The target is 5-formyltetrahydrofolate cyclo-ligase.

Target sequence: MTKQELRLYFKEFLIKNQDKINYDLFKNSLINKINLLLKELKVQTIGLYYPLKYEINLLEITNLQPEIKFFLPKIIADEIKYCSYKSNDELVLGEFKTYEPLNNDFFIPELVIIPGRAFSNEGYRLGYGKGHFDRYLNNNRDILAVGVCLKEQLIDNFPVEPHDRKLDFVISV

Starting minibinder sequence: RRVDVRRLEPGAPPPQPAALAARLYARQDPRARTGRAAPLPFPLPSDDGAASVVVEPTGPDRARVTLGDRVYELELTDR

Backbone model:
């Protein structure tokens, strides 16, 4: 299957199964696994994502990890810029249908948590087709990149292109 | 500073938990790159909670990583 066919397949999978997916249970499991990983990584700055409709919402982790500074992405001139985020900060709808921070306190996090349509067991990510995260990670090669997904979104392989960035870890629930 | 990891023997790349643990160990203790540091466990998330990944330096820029019943001989390189 092509990347485009796989993106559509997993989009339809999530839509078809949304009523069967216990998002609260999977959120709690994913946060527990993230906390386990964070104990070993000893990072102080983390980029999160604002969840799209069928993505697991991890924003409450900002209340659970008070010693860590969190950031959310903003798209400026077709590039990702991470901006500081605290619980209850004002967000605005961005051009790609995600909510973004109002501030321009740009920072390059030590670790980023990234959603996607699917992930491979080798650590490649199938995104939404715009390449924003691939470019960001390729321009910031020291960032630890951690993918998060449902187990059904973790597959053996899919087509990989030279510019695709391999993630450092993938957590599935 | 990013550290790349590859298997010494030909074959599939090491699993992500093994590769990540080796990279973390190399960054925490500079003597790991010389083969002079003690083995260290890294509890990383898995399907059933935490998997202990044990990293043992085996020489200059080399490590043995034990992940469950599997052992990987790895080479570490700076980018």
């Amino acid at each position: 299957m092509t990347k485009q066919e796989l993106r559509l397949y997993f989009k339809e999978f999530l839509i078809k199964n949304q009523d069967k997916i216990n998002y609260d249970l999977f959120k709690n499991s994913l946060i527990n696994k993230i906390n386990l990983l964070l104990k070993e990584l000893k990072v102080q700055t983390i980029g999160l994502y604002y969840p799209l409709k069928y993505e697991i919402n991890l924003l409450e982790i900002t209340n659970l990890q008070p010693e860590i500074k969190f950031f959310l992405p903003k798209i400026i001139a077709d590039e990702i810029k991470y901006c500081s985020y605290k619980s209850n900060d004002e967000l605005v709808l961005g051009e790609f249908k995600t909510y973004e921070p109002l501030n321009n306190d740009f920072f390059i996090p030590e670790l980023v948590i990234i959603p996607g349509r699917a992930f491979s067991n080798e650590g490649y990510r199938l995104g939404y087709g715009k390449g924003h995260f691939d470019r960001y990670l390729n321009n910031n090669r020291d960032i630890l990149a951690v993918g998060v997904c449902l187990k059904e979104q973790l597959i053996d392989n899919f087509p990989v292109e030279p510019h695709d960035r391999k993630l450092d870890f993938v957590i599935s629930v | 500073r990013r550290v790349d990891v590859r298997r010494l023997e030909p074959g599939a790349p090491p699993p992500q938990p093994a590769a990540l643990a080796a990279r973390l160990y190399a960054r925490q203790d500079p003597r790991a790159r010389t083969g002079r540091a003690a083995p260290l466990p890294f509890p990383l998330p898995s399907d059933d909670g935490a998997a202990s990944v044990v990293v043992e330096p085996t020489g200059p820029d080399r490590a043995r990583v034990t992940l469950g019943d599997r052992v990987y001989e790895l080479e570490l390189t700076d980018r």

All structures and binding outcomes below are predictions from computed models of the complex, not measurements.

## Variant 1: p.Arg2Tyr

The p.Arg2Tyr variant is predicted to bind less strongly than the starting design. In a binder loop, Arg2 forms a salt bridge with target Asp168. Tyrosine lies against target Arg141, Arg165 and Lys166 but cannot form that charge pair, a loss that may outweigh the added packing.

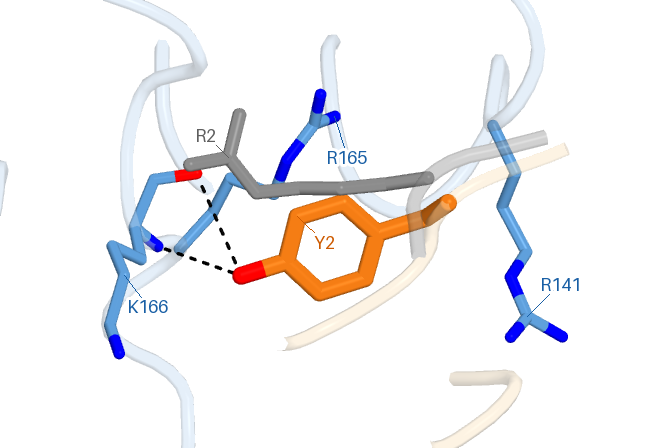
Binder p.Arg2Tyr is overlaid with the old side chain in gray, the new one in orange, and target Arg141, Arg165 and Lys166 in blue. The close-ups each come from a single predicted structure, whose polar contacts are dashed; some don't hold up in repeat predictions, and the text doesn't count them.

## Variant 2: p.Gln16Asn + p.Leu24Asn

All told, the p.Gln16Asn + p.Leu24Asn variant is predicted to bind far more weakly than the starting design. In the binder's first helix, Gln16 rests on target Glu122 and Phe169 and hydrogen-bonds to the backbone of Leu167 and Val170, while binder Leu24 touches target Leu41. The variant cannot be placed reliably on the target. Shorter reach at position 16, lost hydrophobicity at position 24, or both could be responsible.

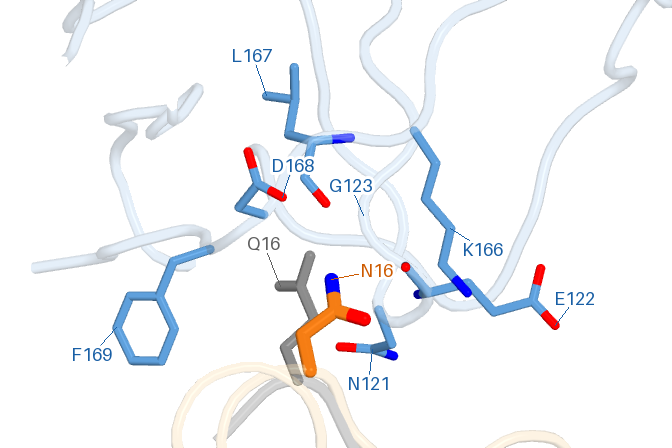
Binder p.Gln16Asn is superimposed on the earlier pose, near target Glu122, Leu167 and Phe169.

## Variant 3: p.Gln16Phe

In terms of predicted binding, p.Gln16Phe makes the binder far inferior to the starting design. Modeling yields no trustworthy arrangement of the complex. A phenyl ring cannot reproduce glutamine's hydrogen bonds to the backbone of target Leu167 and Val170, a plausible cause of the decline.

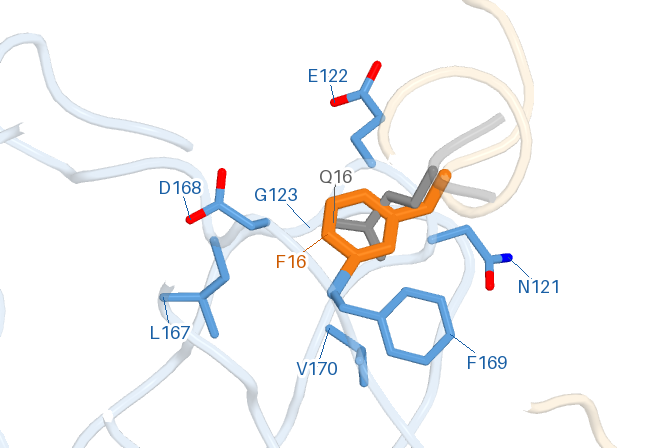
Binder p.Gln16Phe appears with target Glu122, Leu167, Phe169 and Val170.

## Variant 4: p.Leu20Tyr

The expected effect of p.Leu20Tyr is to weaken the interaction greatly. Leu20, in the binder's first helix, sits against the hydrophobic target residues Leu41 and Phe169. Tyrosine may be too bulky here, although the variant's placement is too uncertain to show this.

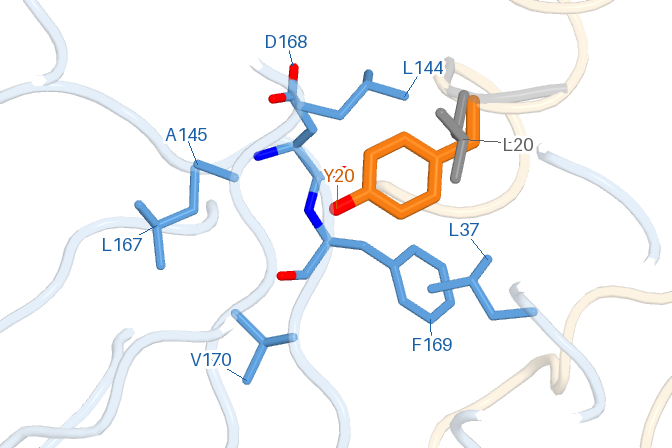
Binder p.Leu20Tyr is superimposed on the earlier pose, near target Leu37, Leu144 and Phe169.

## Variant 5: p.Leu20Met + p.Ser46Trp

The p.Leu20Met + p.Ser46Trp variant is expected to bind less strongly than the starting design. Binder Met20 keeps target Phe169 but trades Leu41 for Asp168, and binder Pro17 loses its contact with Phe169. In a binder loop, Trp46 makes no lasting contact, and the backbone hydrogen bond to target Lys33 passes from position 46 to binder Asp47. The effects of the two mutations cannot be separated.

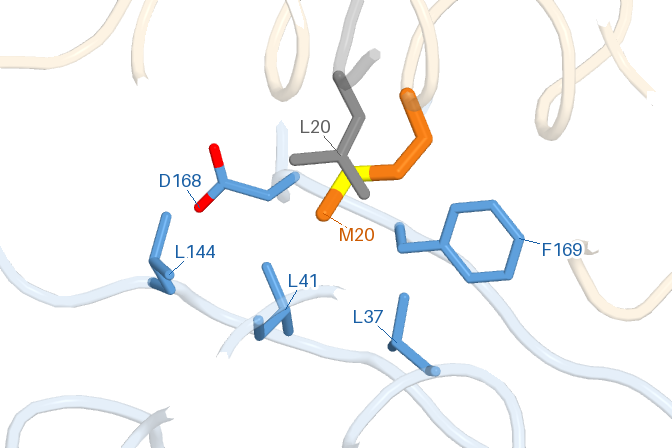
Binder p.Leu20Met appears with target Leu41, Asp168 and Phe169.

## Variant 6: p.Pro43Glu

Overall, the p.Pro43Glu variant is predicted to bind far more strongly, and it becomes the best design so far. In the binder's second strand, Pro43 only rests against target Glu40, whereas Glu43 hydrogen-bonds to it through its own backbone. Binder Phe42 also gains packing against Glu40, and binder Arg23 against target Asp168. Proline lacks a backbone NH, so the benefit may come from supplying that donor more than from adding a charge.

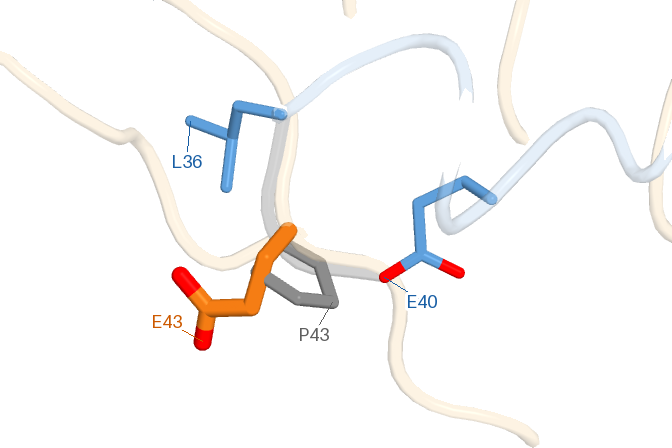
Binder p.Pro43Glu appears with target Leu36 and Glu40.

## Variant 7: p.Pro17Glu

For binding, p.Pro17Glu is expected to make the binder superior to the best design so far, and it is carried forward with p.Pro43Glu. Both proline and glutamate touch target Phe169 from the binder's first helix. Neighboring Gln16 gains packing against target Val170 but loses its hydrogen bond to Leu167. These contacts do not clearly explain the gain.

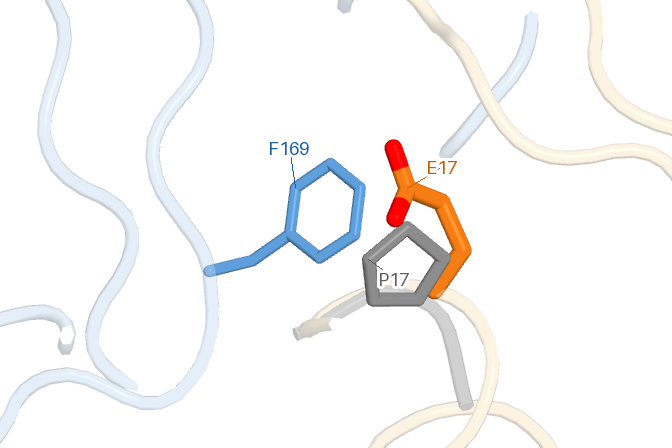
Binder p.Pro17Glu appears beside target Phe169.

## Variant 8: p.Leu20Tyr

On the updated design, p.Leu20Tyr greatly weakens the modeled interaction. Binder Leu20 here touches only target Phe169, while tyrosine also reaches Leu37 and Asp168. New hydrogen bonds form elsewhere, but binder Gln16 and Leu44 lose their packing against target Val170 and Glu40, respectively. The larger ring appears to gain its contacts at the expense of the surrounding fit.

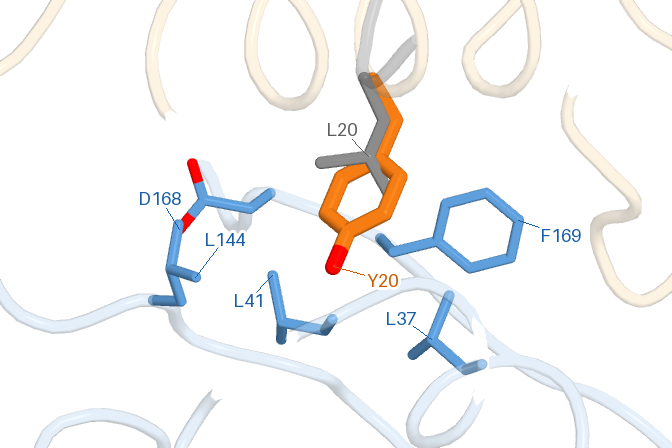
Binder p.Leu20Tyr appears with target Leu37, Asp168 and Phe169.

## Variant 9: p.Leu20Arg + p.Arg70His

The p.Leu20Arg + p.Arg70His variant is predicted to bind much less strongly than the best design so far, and it has no dependable docked structure. Binder Arg70, in the fifth strand, has no stable target contact to lose. A long, charged replacement for binder Leu20 beside target Phe169 is the likelier cause, though this pair does not isolate it.

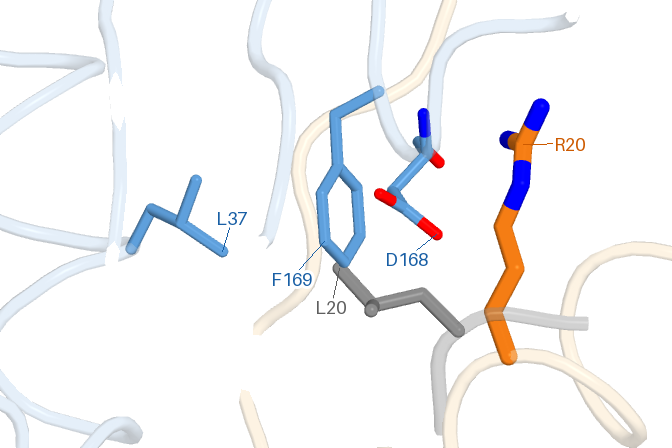
Binder p.Leu20Arg appears with target Leu37, Asp168 and Phe169.

## Variant 10: p.Leu40Arg + p.Arg79Glu

All told, the p.Leu40Arg + p.Arg79Glu variant is computed to bind more strongly, and both mutations join the best design so far. Neither replaced residue holds a steady target contact. Arg40, in the binder's second strand, now forms a salt bridge with target Glu40, despite the like charge of nearby target Lys42. Binder Glu79, in the terminal loop, lies against target Arg141 and forms a salt bridge with it. Better charge matching at either site may account for the gain.

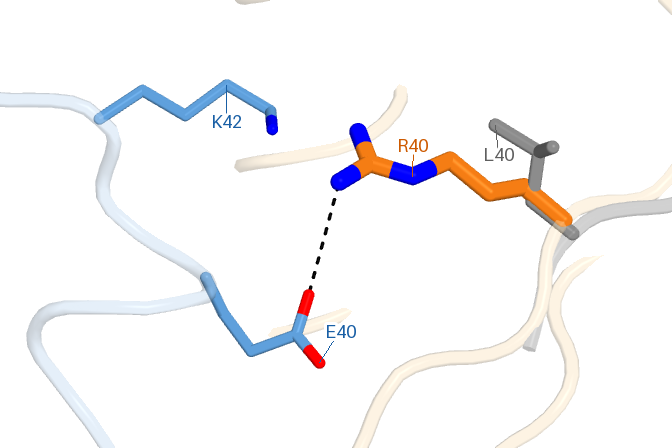
Binder p.Leu40Arg appears with target Glu40 and Lys42.

## Variant 11: p.Pro45Phe

In predicted binding, p.Pro45Phe leaves the binder far inferior to the best design so far. Pro45, in the binder's second strand, nestles among target Lys33, Leu36, Leu37, Phe169 and Ile171. Phenylalanine loses both leucines, and binder Ser46 loses its backbone hydrogen bond to Lys33. This largely hydrophobic site seems to suit a compact ring.

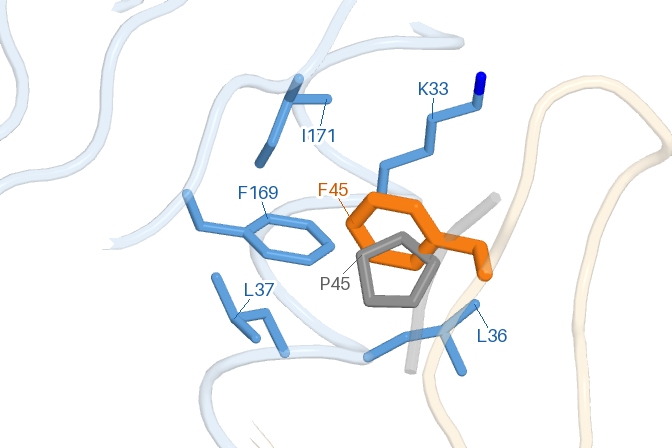
Binder p.Pro45Phe appears with target Lys33, Leu36, Leu37, Phe169 and Ile171.

## Variant 12: p.Gln16Val

The predicted effect of p.Gln16Val is to weaken the interaction. Valine still touches target Phe169 but gives up glutamine's packing and hydrogen bond with Val170, presumably because it is short and nonpolar. Binder Leu44 gains contact with target Phe169, while binder Arg23 loses its packing against target Asp168.

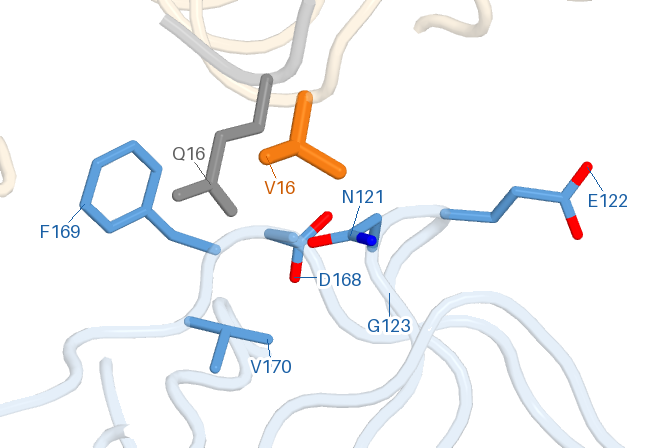
Binder p.Gln16Val appears with target Asp168, Phe169 and Val170.

## Variant 13: p.Leu20Arg

The p.Leu20Arg variant is expected to bind much less strongly than the best design so far. Arginine stays against target Phe169 and hydrogen-bonds to the backbone of Asn121. However, binder Gln16 and Glu17 both lose Phe169, and Gln16 loses its hydrogen bond to target Val170. The long side chain apparently unsettles the helix contacts, and a new salt bridge from binder Asp4 to target Lys166 does not compensate.

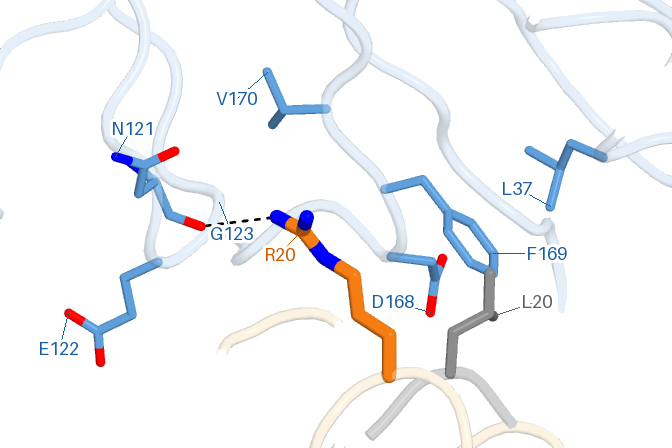
Binder p.Leu20Arg appears with target Asn121, Phe169 and Val170.

## Variant 14: p.Arg2Ser + p.Leu24Gln

On balance, the p.Arg2Ser + p.Leu24Gln variant is predicted to bind more weakly. Binder Ser2 hydrogen-bonds with target Arg141 and Asp142 but lacks the salt bridge to Asp168. Binder Gln24 keeps target Leu41 and adds Leu144, while binder Gln28 loses its hydrogen bond to target Glu40. The cost could lie in the missing charge pair, in placing a polar amide against leucines, or in both.

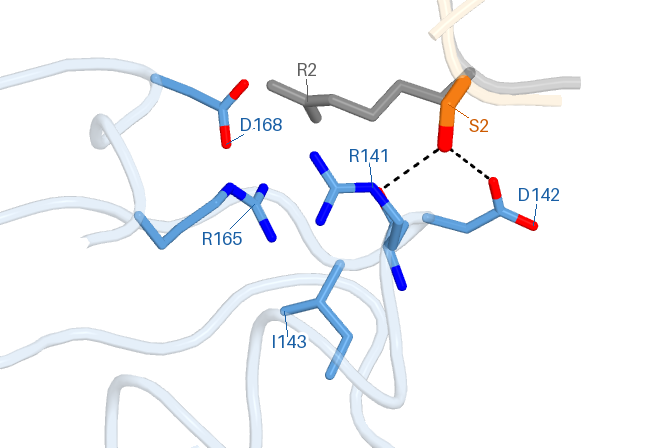
Binder p.Arg2Ser appears with target Arg141, Asp142 and Asp168.

## Variant 15: p.Glu79Gln

In terms of modeled binding, p.Glu79Gln puts the binder about on par with the best design so far, and it is not retained. Glutamine loses both the packing and the salt bridge with target Arg141, suggesting that they contribute little. The gain in variant 10 may therefore owe more to adding binder Arg40 or removing binder Arg79.

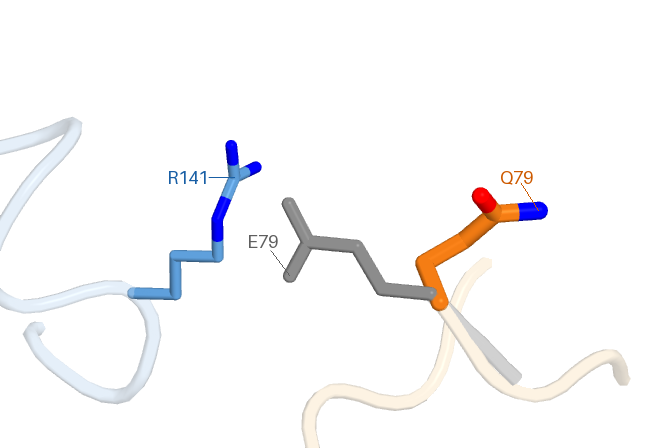
Binder p.Glu79Gln appears with target Arg141.

## Variant 16: p.Gln16Glu + p.Gln28Arg

The computed effect of p.Gln16Glu + p.Gln28Arg is a much weaker interaction. Binder Glu16 keeps the contact with target Phe169 and the hydrogen bond to Val170, but no longer packs against Val170. In the same helix, Arg28 preserves glutamine's hydrogen bond to the backbone of target Glu40 while pressing against target Lys42. Repulsion from that lysine or partial burial of the Glu16 charge could contribute, but neither is isolated.

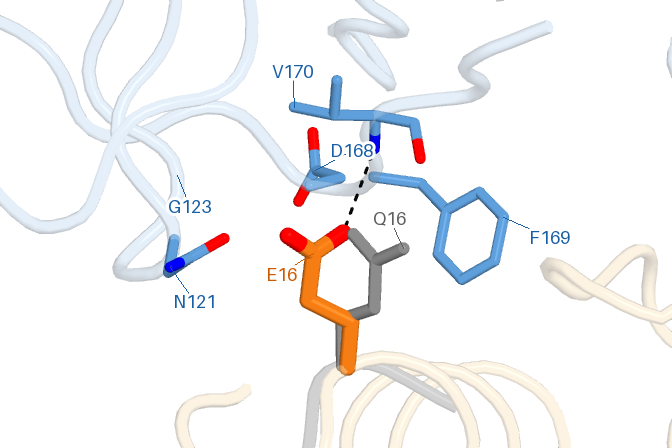
Binder p.Gln16Glu appears with target Asp168, Phe169 and Val170.

## Variant 17: p.Arg23Lys

The p.Arg23Lys variant is predicted to bind about as strongly as the best design so far, which keeps Arg23. In the binder's first helix, lysine loses arginine's packing against target Asp168 but preserves the salt bridge. Positive charge seems to matter more here than exact shape.

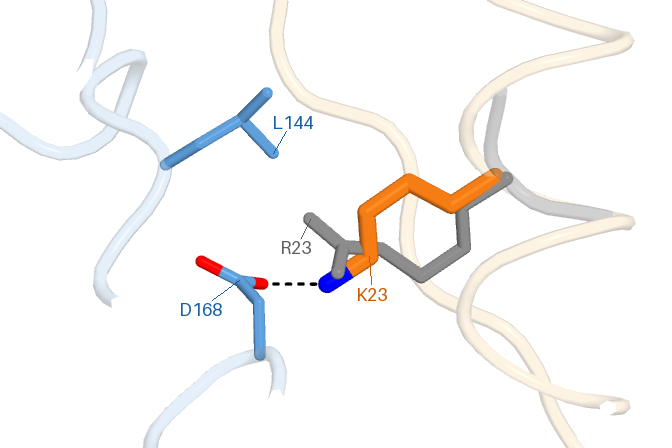
Binder p.Arg23Lys appears with target Leu144 and Asp168.

## Final design

The best design overall carries p.Pro17Glu + p.Leu40Arg + p.Pro43Glu + p.Arg79Glu. It is predicted to bind far more strongly than the starting design, and its interface is modeled with confidence.

Final sequence: RRVDVRRLEPGAPPPQEAALAARLYARQDPRARTGRAAPRPFELPSDDGAASVVVEPTGPDRARVTLGDRVYELELTDE

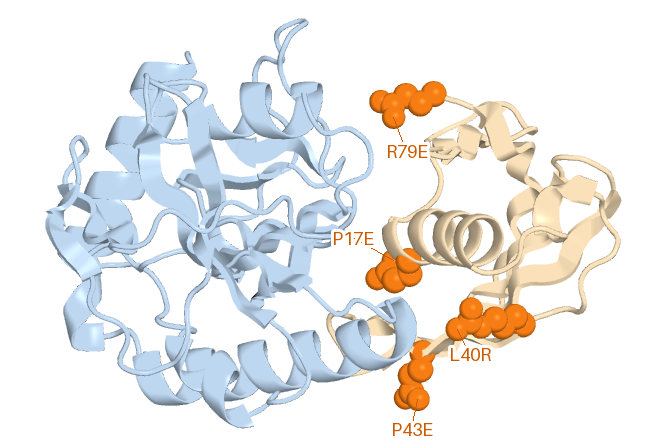
The final complex shows the target in pale blue and the binder in pale orange, with side chains that differ from the start as orange spheres.

## What the predictions favor

The predictions favor a binder that covers the hydrophobic surface around target Phe169 with closely fitting side chains. On the binder's helix, Gln16 offers a neutral amide long enough to reach the backbone of target Val170, and Leu20 offers a medium-sized nonpolar group. Glutamate is preferred to proline at position 17, and binder Leu24 covers target Leu41. On the binder's second strand, compact Pro45 fits among target Leu36, Leu37, Phe169 and Ile171, while position 43 appears to benefit from a backbone free to hydrogen-bond with target Glu40.

Around this core, the favored binder sets positive charges against the target's acids: Arg2 and either arginine or lysine at position 23 face target Asp168, and binder Arg40 faces target Glu40. Position 79 accepts glutamate or glutamine about equally.

The predictions argue against longer or bulkier residues at binder position 20, phenylalanine at 45, proline at 17 or 43, and replacing Gln16 or Arg2. New contacts are a poor guide on their own, since several variants gain them while disturbing the core and are predicted to bind more weakly.